Q: The target is an Hpt domain-containing protein from Nocardioides, with this sequence: MEAVDRAVLERLADELGDHEAVVEIVRGYLDLLPSRLDELDIDPATETGDEATRPRRLAAHTLKSGAMLLGASALAGAAEQVEHGGGSVEAVRVEARSAARDWRRWLANALARNPRHQ

The starting binder is this nanobody: QVQLQESGGGLVQPGGSLRLSCAASGSTGNIYMMGWYRQAPGKQREQVATIILPNYIKYADSVKGRFTISRDNAKNTVYLQMNSLKPEDTAVYYCNAKEIDLNGTRSSSWGQGTQVTVSS

The predicted pose of the binder on its target:
Amino acid sequence: MEAVDRAVLERLADELGDHEAVVEIVRGYLDLLPSRLDELDIDPATETGDEATRPRRLAAHTLKSGAMLLGASALAGAAEQVEHGGGSVEAVRVEARSAARDWRRWLANALARNPRHQ
Amino acid sequence: QVQLQESGGGLVQPGGSLRLSCAASGSTGNIYMMGWYRQAPGKQREQVATIILPNYIKYADSVKGRFTISRDNAKNTVYLQMNSLKPEDTAVYYCNAKEIDLNGTRSSSWGQGTQVTVSS
Repeated sequence: MEAVDRAVLERLADELGDHEAVVEIVRGYLDLLPSRLDELDIDPATETGDEATRPRRLAAHTLKSGAMLLGASALAGAAEQVEHGGGSVEAVRVEARSAARDWRRWLANALARNPRHQ
Repeated sequence: QVQLQESGGGLVQPGGSLRLSCAASGSTGNIYMMGWYRQAPGKQREQVATIILPNYIKYADSVKGRFTISRDNAKNTVYLQMNSLKPEDTAVYYCNAKEIDLNGTRSSSWGQGTQVTVSS
């Protein structure tokens, strides 16, 4: 089962008019993925309210948006659950590993067919 | 639903600088792209500078090296630093934000625009 829908990546390439741009976006998302996942593990303070959970909610939000943009709907769904105070960070990590594997495979294939990247 | 408010436009001499700001408010949660477009009289709106999350930036060739886009994620605000301004940069500058929801539905929001005039 593929964690990344390649048609979504192709639609983004059409929107930008450049497949190389999509390569750069995917690489950038992968580069930041570990730090975003670490931000989800930060425990909120024991006090109530939106300020205590804002860093986790923002990190989950960023993961969700990027995942949808780059075709990883299962990762996006897991991140949305965490954004709204539910779900589990472990579920996000599981989906992130699957998406990252597929994104890295897509990158390798794109670079092998078009080695313009210097 | 996202509302965008631009600021920072004005009249400046050739060679001068301006800094535009665009603040996003409302339901900002699904924004994946923010940027600046411009439209001069009698011309089509053209892309100037955009940021796609997390950190991909694209500039129009005509502004590379002179304009710098940046984003304050905590405030959902994007800035455009415009240096070495030329009369050809005269236009209404529009902020744009693009969203994608969990169903994959894309939408786009525009500001009302801010006038930049480069003239002696």

Where do they meet?

A: On a mostly helical surface. The binder's CDR2 covers target Leu16 and the stretch from Ala21 to Leu32, CDR1 lies by target His61, Lys64, Ser65 and Leu69, and CDR3 reaches target Glu15, Met68, Ala76 and Glu80. Numbering is sequential along each chain, not by an antibody scheme. However plausible, all structures and outcomes here are computed, not measured.

Q: What does N30D, in CDR1, do to binding?

A: Predicted binding is about unchanged, so the starting design remains the incumbent, the best so far. Binder Asn30 hydrogen-bonds to target Lys64, whereas Asp30 bonds to and rests against target Ser65. Binder Pro54 also loses touch with target Tyr29. The exchange seems roughly even.

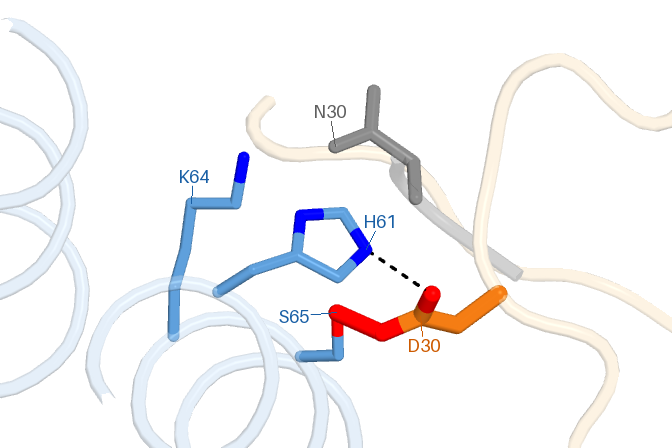
N30D, with the old side chain in gray, the new in orange, and target His61, Lys64 and Ser65 in blue. Each close-up shows one of several predicted models, with close polar atoms joined by dashes; the text goes by what most predictions agree on, which may be fewer bonds.

Q: Were the binder to carry G29N next door, how would it fare?

A: Likely on par with the incumbent, which stays. The backbone of binder Gly29 hydrogen-bonds to target His61 and Ser65. Asn29 keeps the His61 bond and leans against that residue, perhaps offsetting the lost Ser65 bond and lost packing between binder Arg106 and target Arg11.

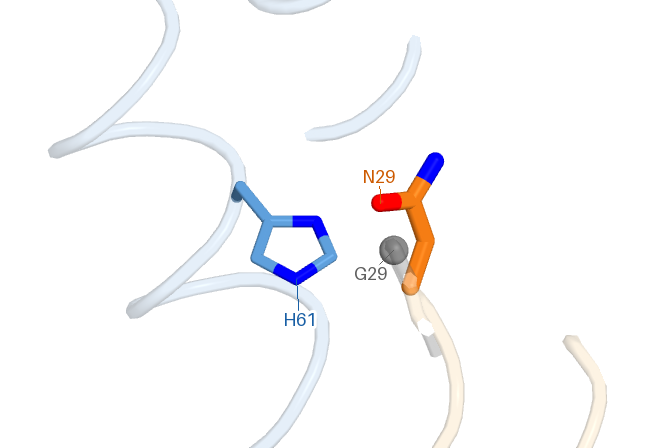
G29N beside target His61.

Q: Is Y56L, in CDR2, expected to enhance or reduce affinity?

A: It is expected to reduce it, so Tyr56 stays. This binder tyrosine lies across target Ala21, Glu24 and Ile25, and its broad ring may cover the helix better than leucine can. The leucine design has no reliably predicted placement, so its contacts are unknown.

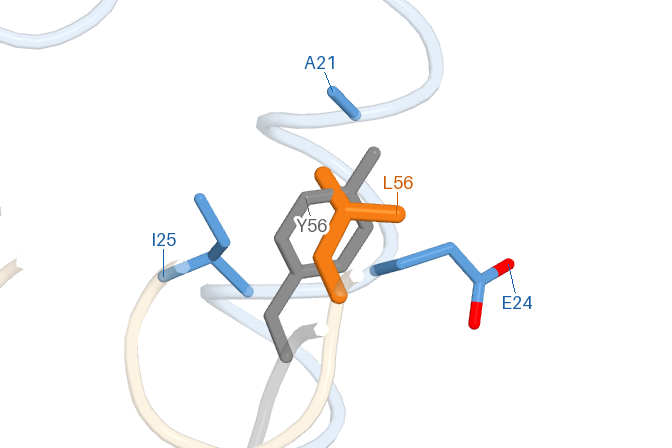
Y56L with target Ala21, Glu24 and Ile25.

Q: Do N30G and D101F together raise, lower or preserve binding?

A: They raise predicted binding greatly, and this design becomes the incumbent. Binder Gly30 gives up the hydrogen bond to target Lys64 and only grazes His61, Ser65 and Met68. In CDR3, Phe101 merely brushes target Met68, as the aspartate does. Glycine's flexibility or the removal of a charge may help, but the contacts explain little and neither substitution can take sole credit.

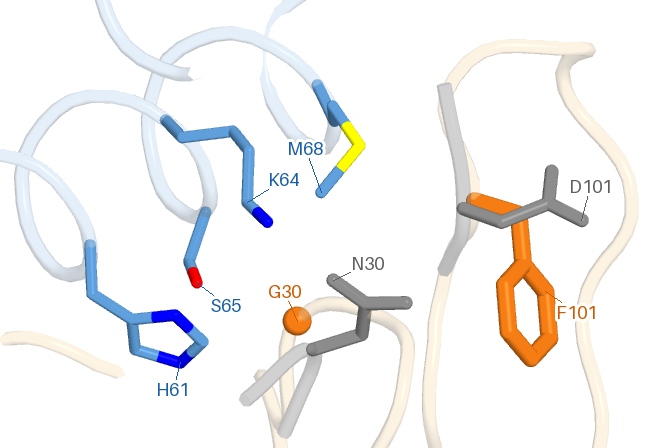
N30G and D101F with target His61, Lys64, Ser65 and Met68.

Q: What consequence does F101A then have?

A: Modelled binding weakens, so Phe101 is kept. Both side chains make only slight contact with target Met68. The ring seems to contribute something alanine lacks, possibly support for the CDR3 loop, though the contacts do not show it.

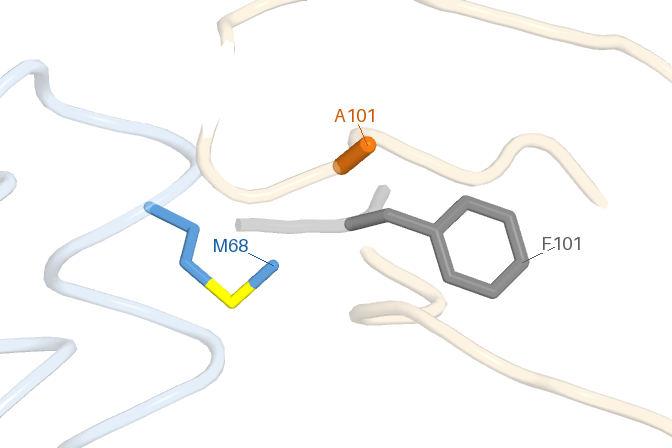
F101A near target Met68.

Q: How would a design with G30F compare?

A: Likely far worse than the incumbent. Binder Phe30 presses against target Ser65 and Met68, which glycine only skims, while binder Pro54 loses its contact with target Leu32. Bulk here may shift the binder and spoil the fit elsewhere.

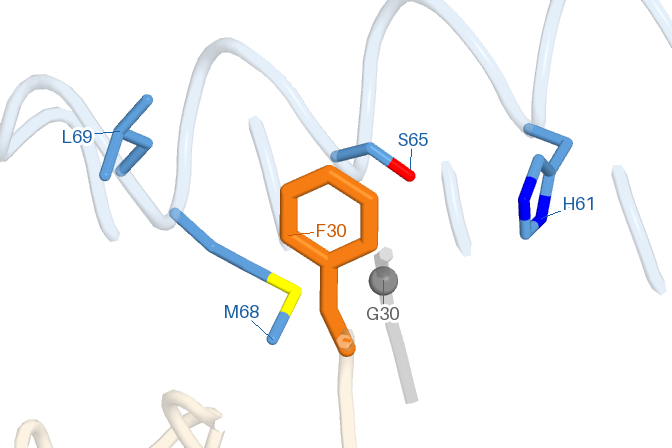
G30F with target His61, Ser65, Met68 and Leu69.

Q: Should G29S enhance affinity or reduce it?

A: A large reduction is expected, and Gly29 stays. In this incumbent the glycine lightly touches target His61, Lys64 and Met68, while serine makes a backbone hydrogen bond to target Ser65. That does not explain the loss. Since asparagine is tolerated in the starting design, the need for glycine may depend on the surrounding loop.

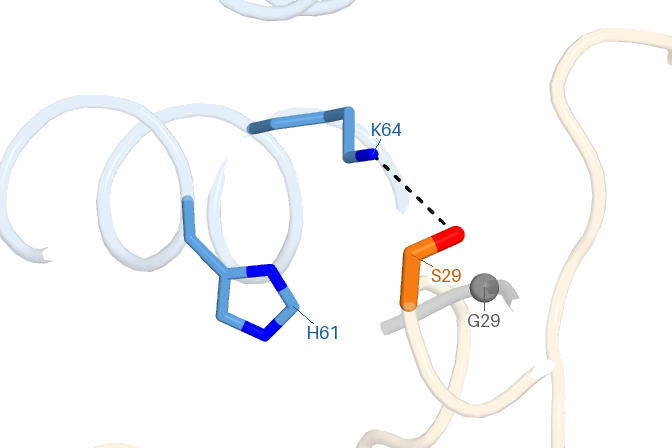
G29S near target His61 and Lys64.

Q: Does Y32M with R106Q raise, lower or preserve binding?

A: The pair lowers predicted binding sharply and is dropped. In CDR1, Met32 keeps the tyrosine's contact with target Leu69 and adds Ser65. In CDR3, Gln106 escapes the like charge of target Arg11 but forfeits the salt bridge to target Glu15. Binder Lys58 gains a hydrogen bond to the backbone of target Leu16. The lost bridge is a plausible cost, though the two effects cannot be separated.

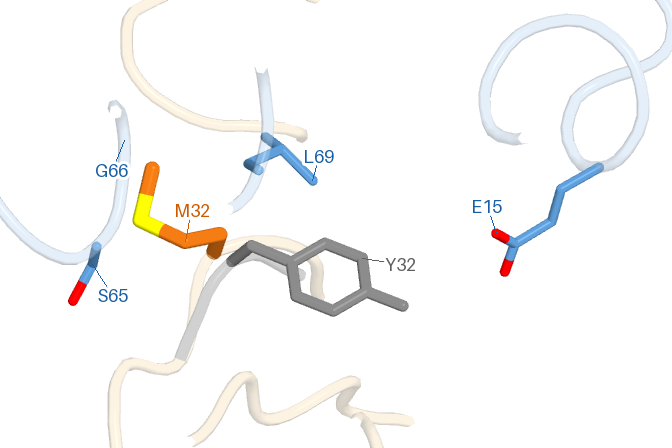
Y32M with target Glu15, Ser65, Gly66 and Leu69.

Q: What happens to binding with K98R, in CDR3?

A: It is predicted to strengthen, and Arg98 joins the incumbent. Binder Lys98 hardly reaches target Glu15, whereas arginine forms a salt bridge with it. The charge is the same, so the longer reach and forked tip probably matter. Binder Arg106 also no longer sits close to target Arg11.

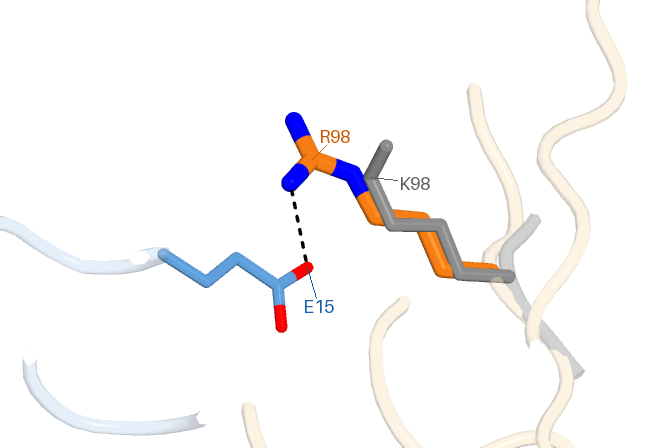
K98R beside target Glu15.

Q: Were the binder to carry Y32V, how would it do?

A: Probably about as well as the incumbent, which keeps Tyr32. The tyrosine hydrogen-bonds to target Glu15 and lies against both it and Leu69. Valine leaves Glu15, keeps Leu69 and adds target Ser65, suggesting that the hydroxyl's bond is dispensable here.

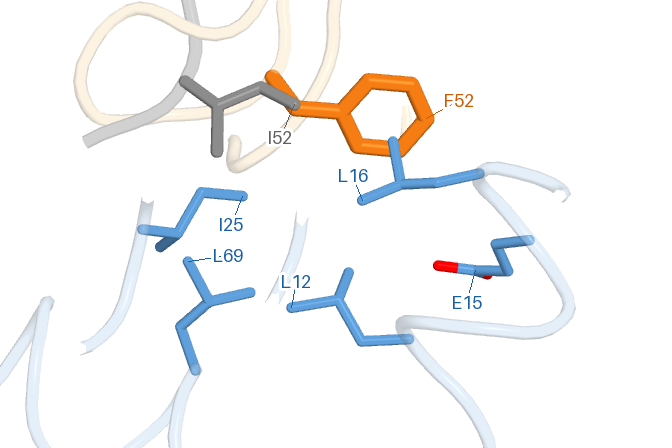
I52F with target Leu12, Glu15, Leu16, Ile25 and Leu69.

Q: Going back one step, the design between K98R and Y32V combines G30M and I52F on the same incumbent. Is that expected to enhance or reduce affinity?

A: To reduce it greatly, so neither is kept. Binder Met30 settles against target Ser65, which glycine only grazes. In CDR2, Ile52 touches target Leu16 and Ile25, but Phe52 holds only Leu16. Binder Pro54 loses target Tyr29 and Leu32, Tyr56 gains a hydrogen bond to target Asp18, and Arg106 returns beside target Arg11. Either larger side chain could be disturbing the fit, whereas Y32V changes only its own contacts.

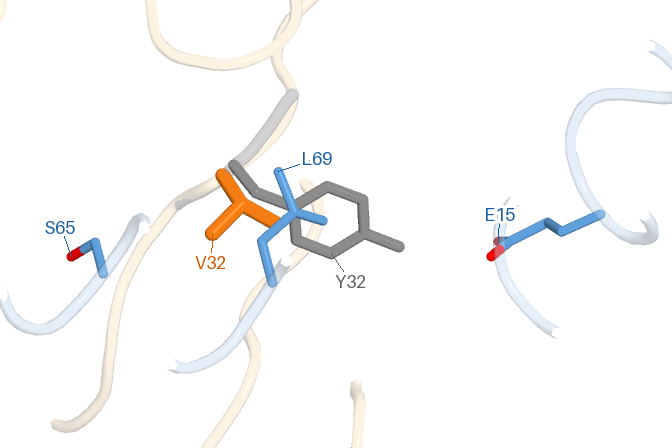
Y32V with target Glu15, Ser65 and Leu69.

Q: Do P54W and I100L raise, lower or preserve binding?

A: They lower computed binding and are not kept. Binder Pro54 sits against target Gly28, Tyr29 and Leu32, while Trp54 meets Leu32 and Thr62. Binder Leu100 keeps isoleucine's contacts with target Met68 and Leu69. Binder Gly29 and Leu53 gain contacts, but Tyr32 and Arg98 both lose target Glu15, which may outweigh the gains.

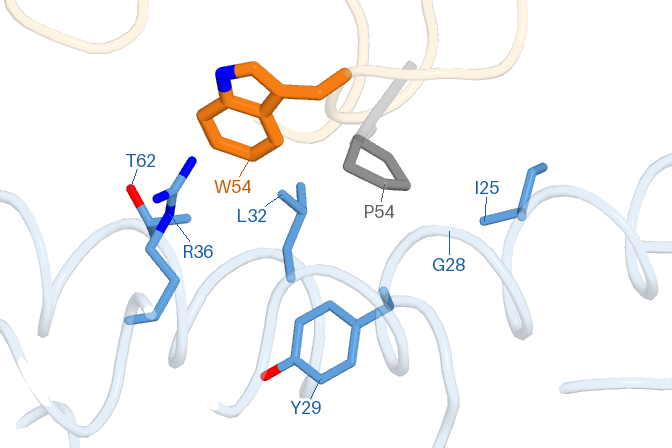
P54W with target Gly28, Tyr29, Leu32 and Thr62.

Q: What is the effect of G30N with Y32F?

A: Predicted binding weakens, and the incumbent stands. Unlike glycine, binder Asn30 hydrogen-bonds to target His61 and Ser65 and packs against Ser65 and Met68. Binder Phe32 keeps target Leu69 but loses Glu15. Since valine loses Glu15 at no evident cost, suspicion falls on Asn30, without proof.

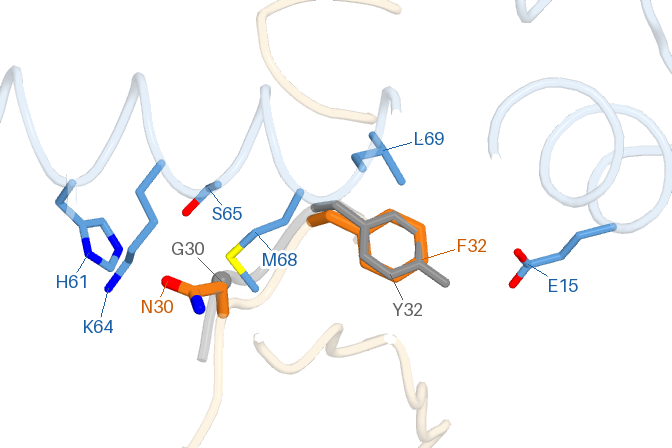
G30N and Y32F with target Glu15, His61, Ser65, Met68 and Leu69.

Q: How would the binder fare with P54E?

A: Likely better, and it becomes the incumbent. Binder Glu54 gives up proline's contacts with target Gly28 and Tyr29, keeps Leu32, adds Thr62 and forms a salt bridge with target Arg36. Binder Leu53 now rests on target Gly66 and Leu69, and binder Asn55 on target Gly28. Both the charge pairing and a reseated CDR2 may contribute.

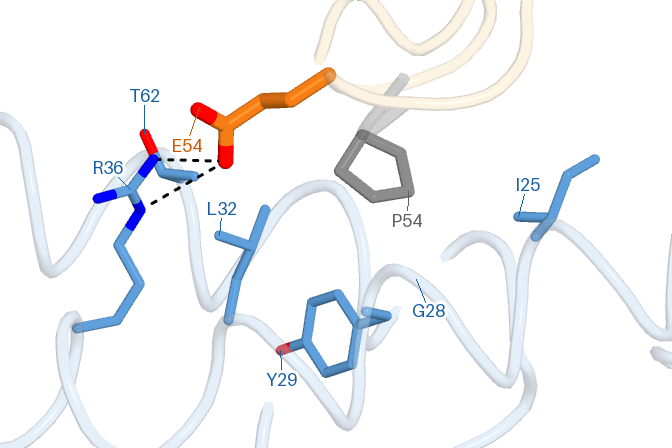
P54E with target Gly28, Tyr29, Leu32, Arg36 and Thr62.

Q: Is Y32R expected to be enhancing or reducing?

A: It is expected to reduce affinity a great deal, so Tyr32 stays. Arginine abandons the tyrosine's contact with target Leu69 for Ser65 and Met68, and comes close to target Lys64. Lost hydrophobic packing and repulsion between positive charges are both plausible causes.

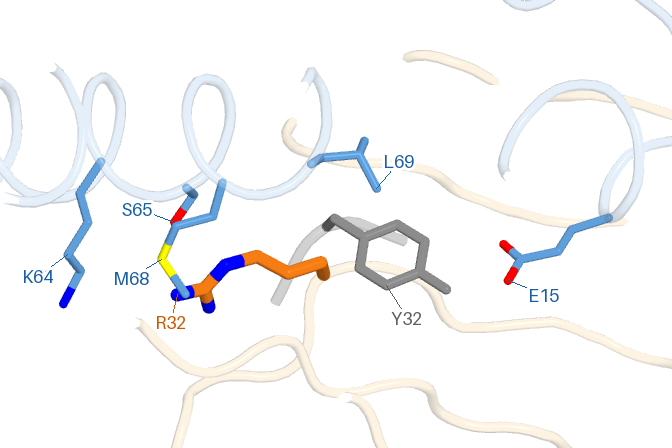
Y32R with target Lys64, Ser65, Met68 and Leu69.

Q: Does G29Q raise, lower or preserve binding?

A: It lowers modelled binding and is dropped. Binder Gly29 just brushes target His61 and Lys64, while Gln29 makes a backbone hydrogen bond to His61. As with serine, an added bond accompanies a loss, perhaps because the loop carrying Gly30 needs a shape that glycine at 29 adopts more easily.

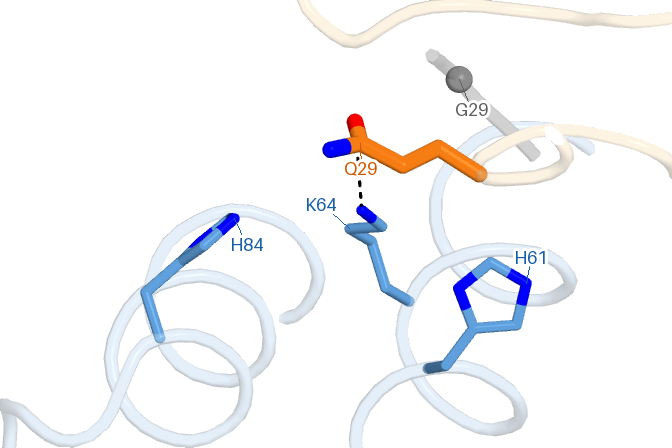
G29Q with target His61, Lys64 and His84.

Q: What does R106Y do to binding?

A: It is predicted to weaken it, so Arg106 remains. The binder's arginine forms a salt bridge with target Glu15, which tyrosine scarcely contacts. This single substitution supports the idea that the bridge matters, as the design containing R106Q suggests.

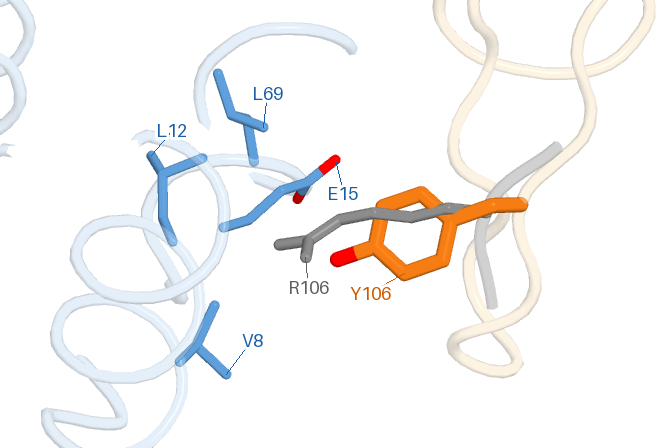
R106Y with target Val8, Leu12, Glu15 and Leu69.

Q: How would L53W, in CDR2, compare with the incumbent?

A: Likely worse, so Leu53 stays. The leucine covers target Gly66 and Leu69. Tryptophan touches target Tyr29, Leu32, Thr62 and Gly66, and hydrogen-bonds to Ser65 and the Thr62 backbone. Binder Glu54 and Tyr56 gain hydrogen bonds too. Yet binder positions 53 and 100 both lose target Leu69, and Glu54 loses target Leu32. That hydrophobic packing may be worth more than the additions.

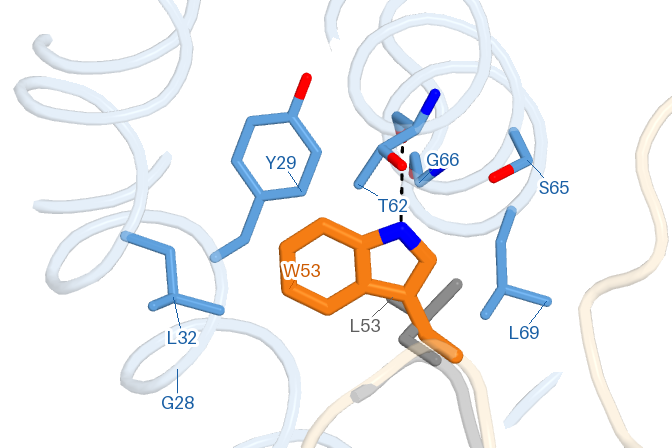
L53W with target Tyr29, Leu32, Thr62, Ser65, Gly66 and Leu69.

Q: Is G30S expected to enhance or reduce affinity?

A: It is expected to do neither, and Gly30 stays. Binder Ser30 bonds to and rests against target Ser65, which glycine only skims. Binder Leu53 also gains target Ser65, while binder Asn55 loses target Gly28. A small side chain seems to fit here.

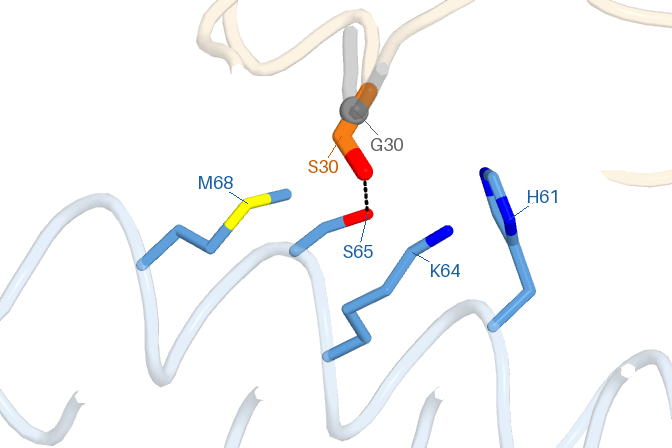
G30S with target His61, Lys64, Ser65 and Met68.

Q: Which design is best overall?

A: The one carrying N30G, P54E, K98R and D101F. It is predicted to bind far better than the start, with a confidently modelled interface. Its sequence is: QVQLQESGGGLVQPGGSLRLSCAASGSTGGIYMMGWYRQAPGKQREQVATIILENYIKYADSVKGRFTISRDNAKNTVYLQMNSLKPEDTAVYYCNAREIFLNGTRSSSWGQGTQVTVSS

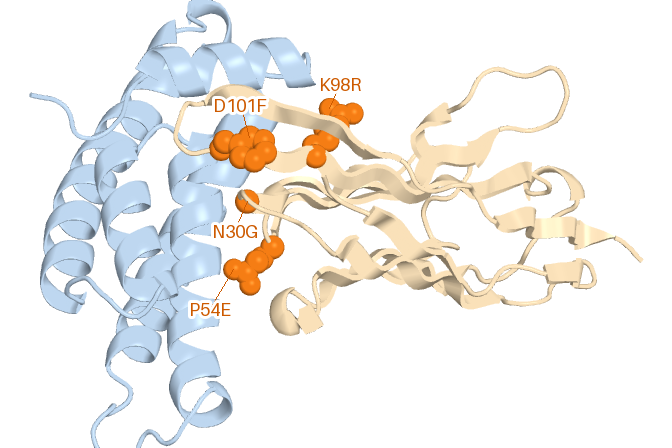
The final complex, with the target pale blue, the binder pale orange and side chains that differ from the start as orange spheres.

Q: What does this target want from a binder?

A: The predictions favor hydrophobic contacts flanked by matched charges. In CDR2, Ile52 covers target Leu16 and Ile25, Leu53 covers target Gly66 and Leu69, and the Tyr56 ring spans target Ala21, Glu24 and Ile25. In CDR3, Ile100 and Leu102 gather around target Met68. Binder position 32 suits an uncharged residue, tyrosine or valine, against target Leu69.

For charge, they favor glutamate at binder 54 facing target Arg36 and arginine at 106 facing target Glu15. Arginine is also preferred at 98, although its salt bridge is not among the final design's main contacts, and phenylalanine beats alanine at 101 for unclear reasons.

CDR1 does best with glycine at 29 and glycine or serine at 30. The predictions disfavor bulk at 30, tryptophan at 53 and arginine at 32 near target Lys64, even though each makes new contacts.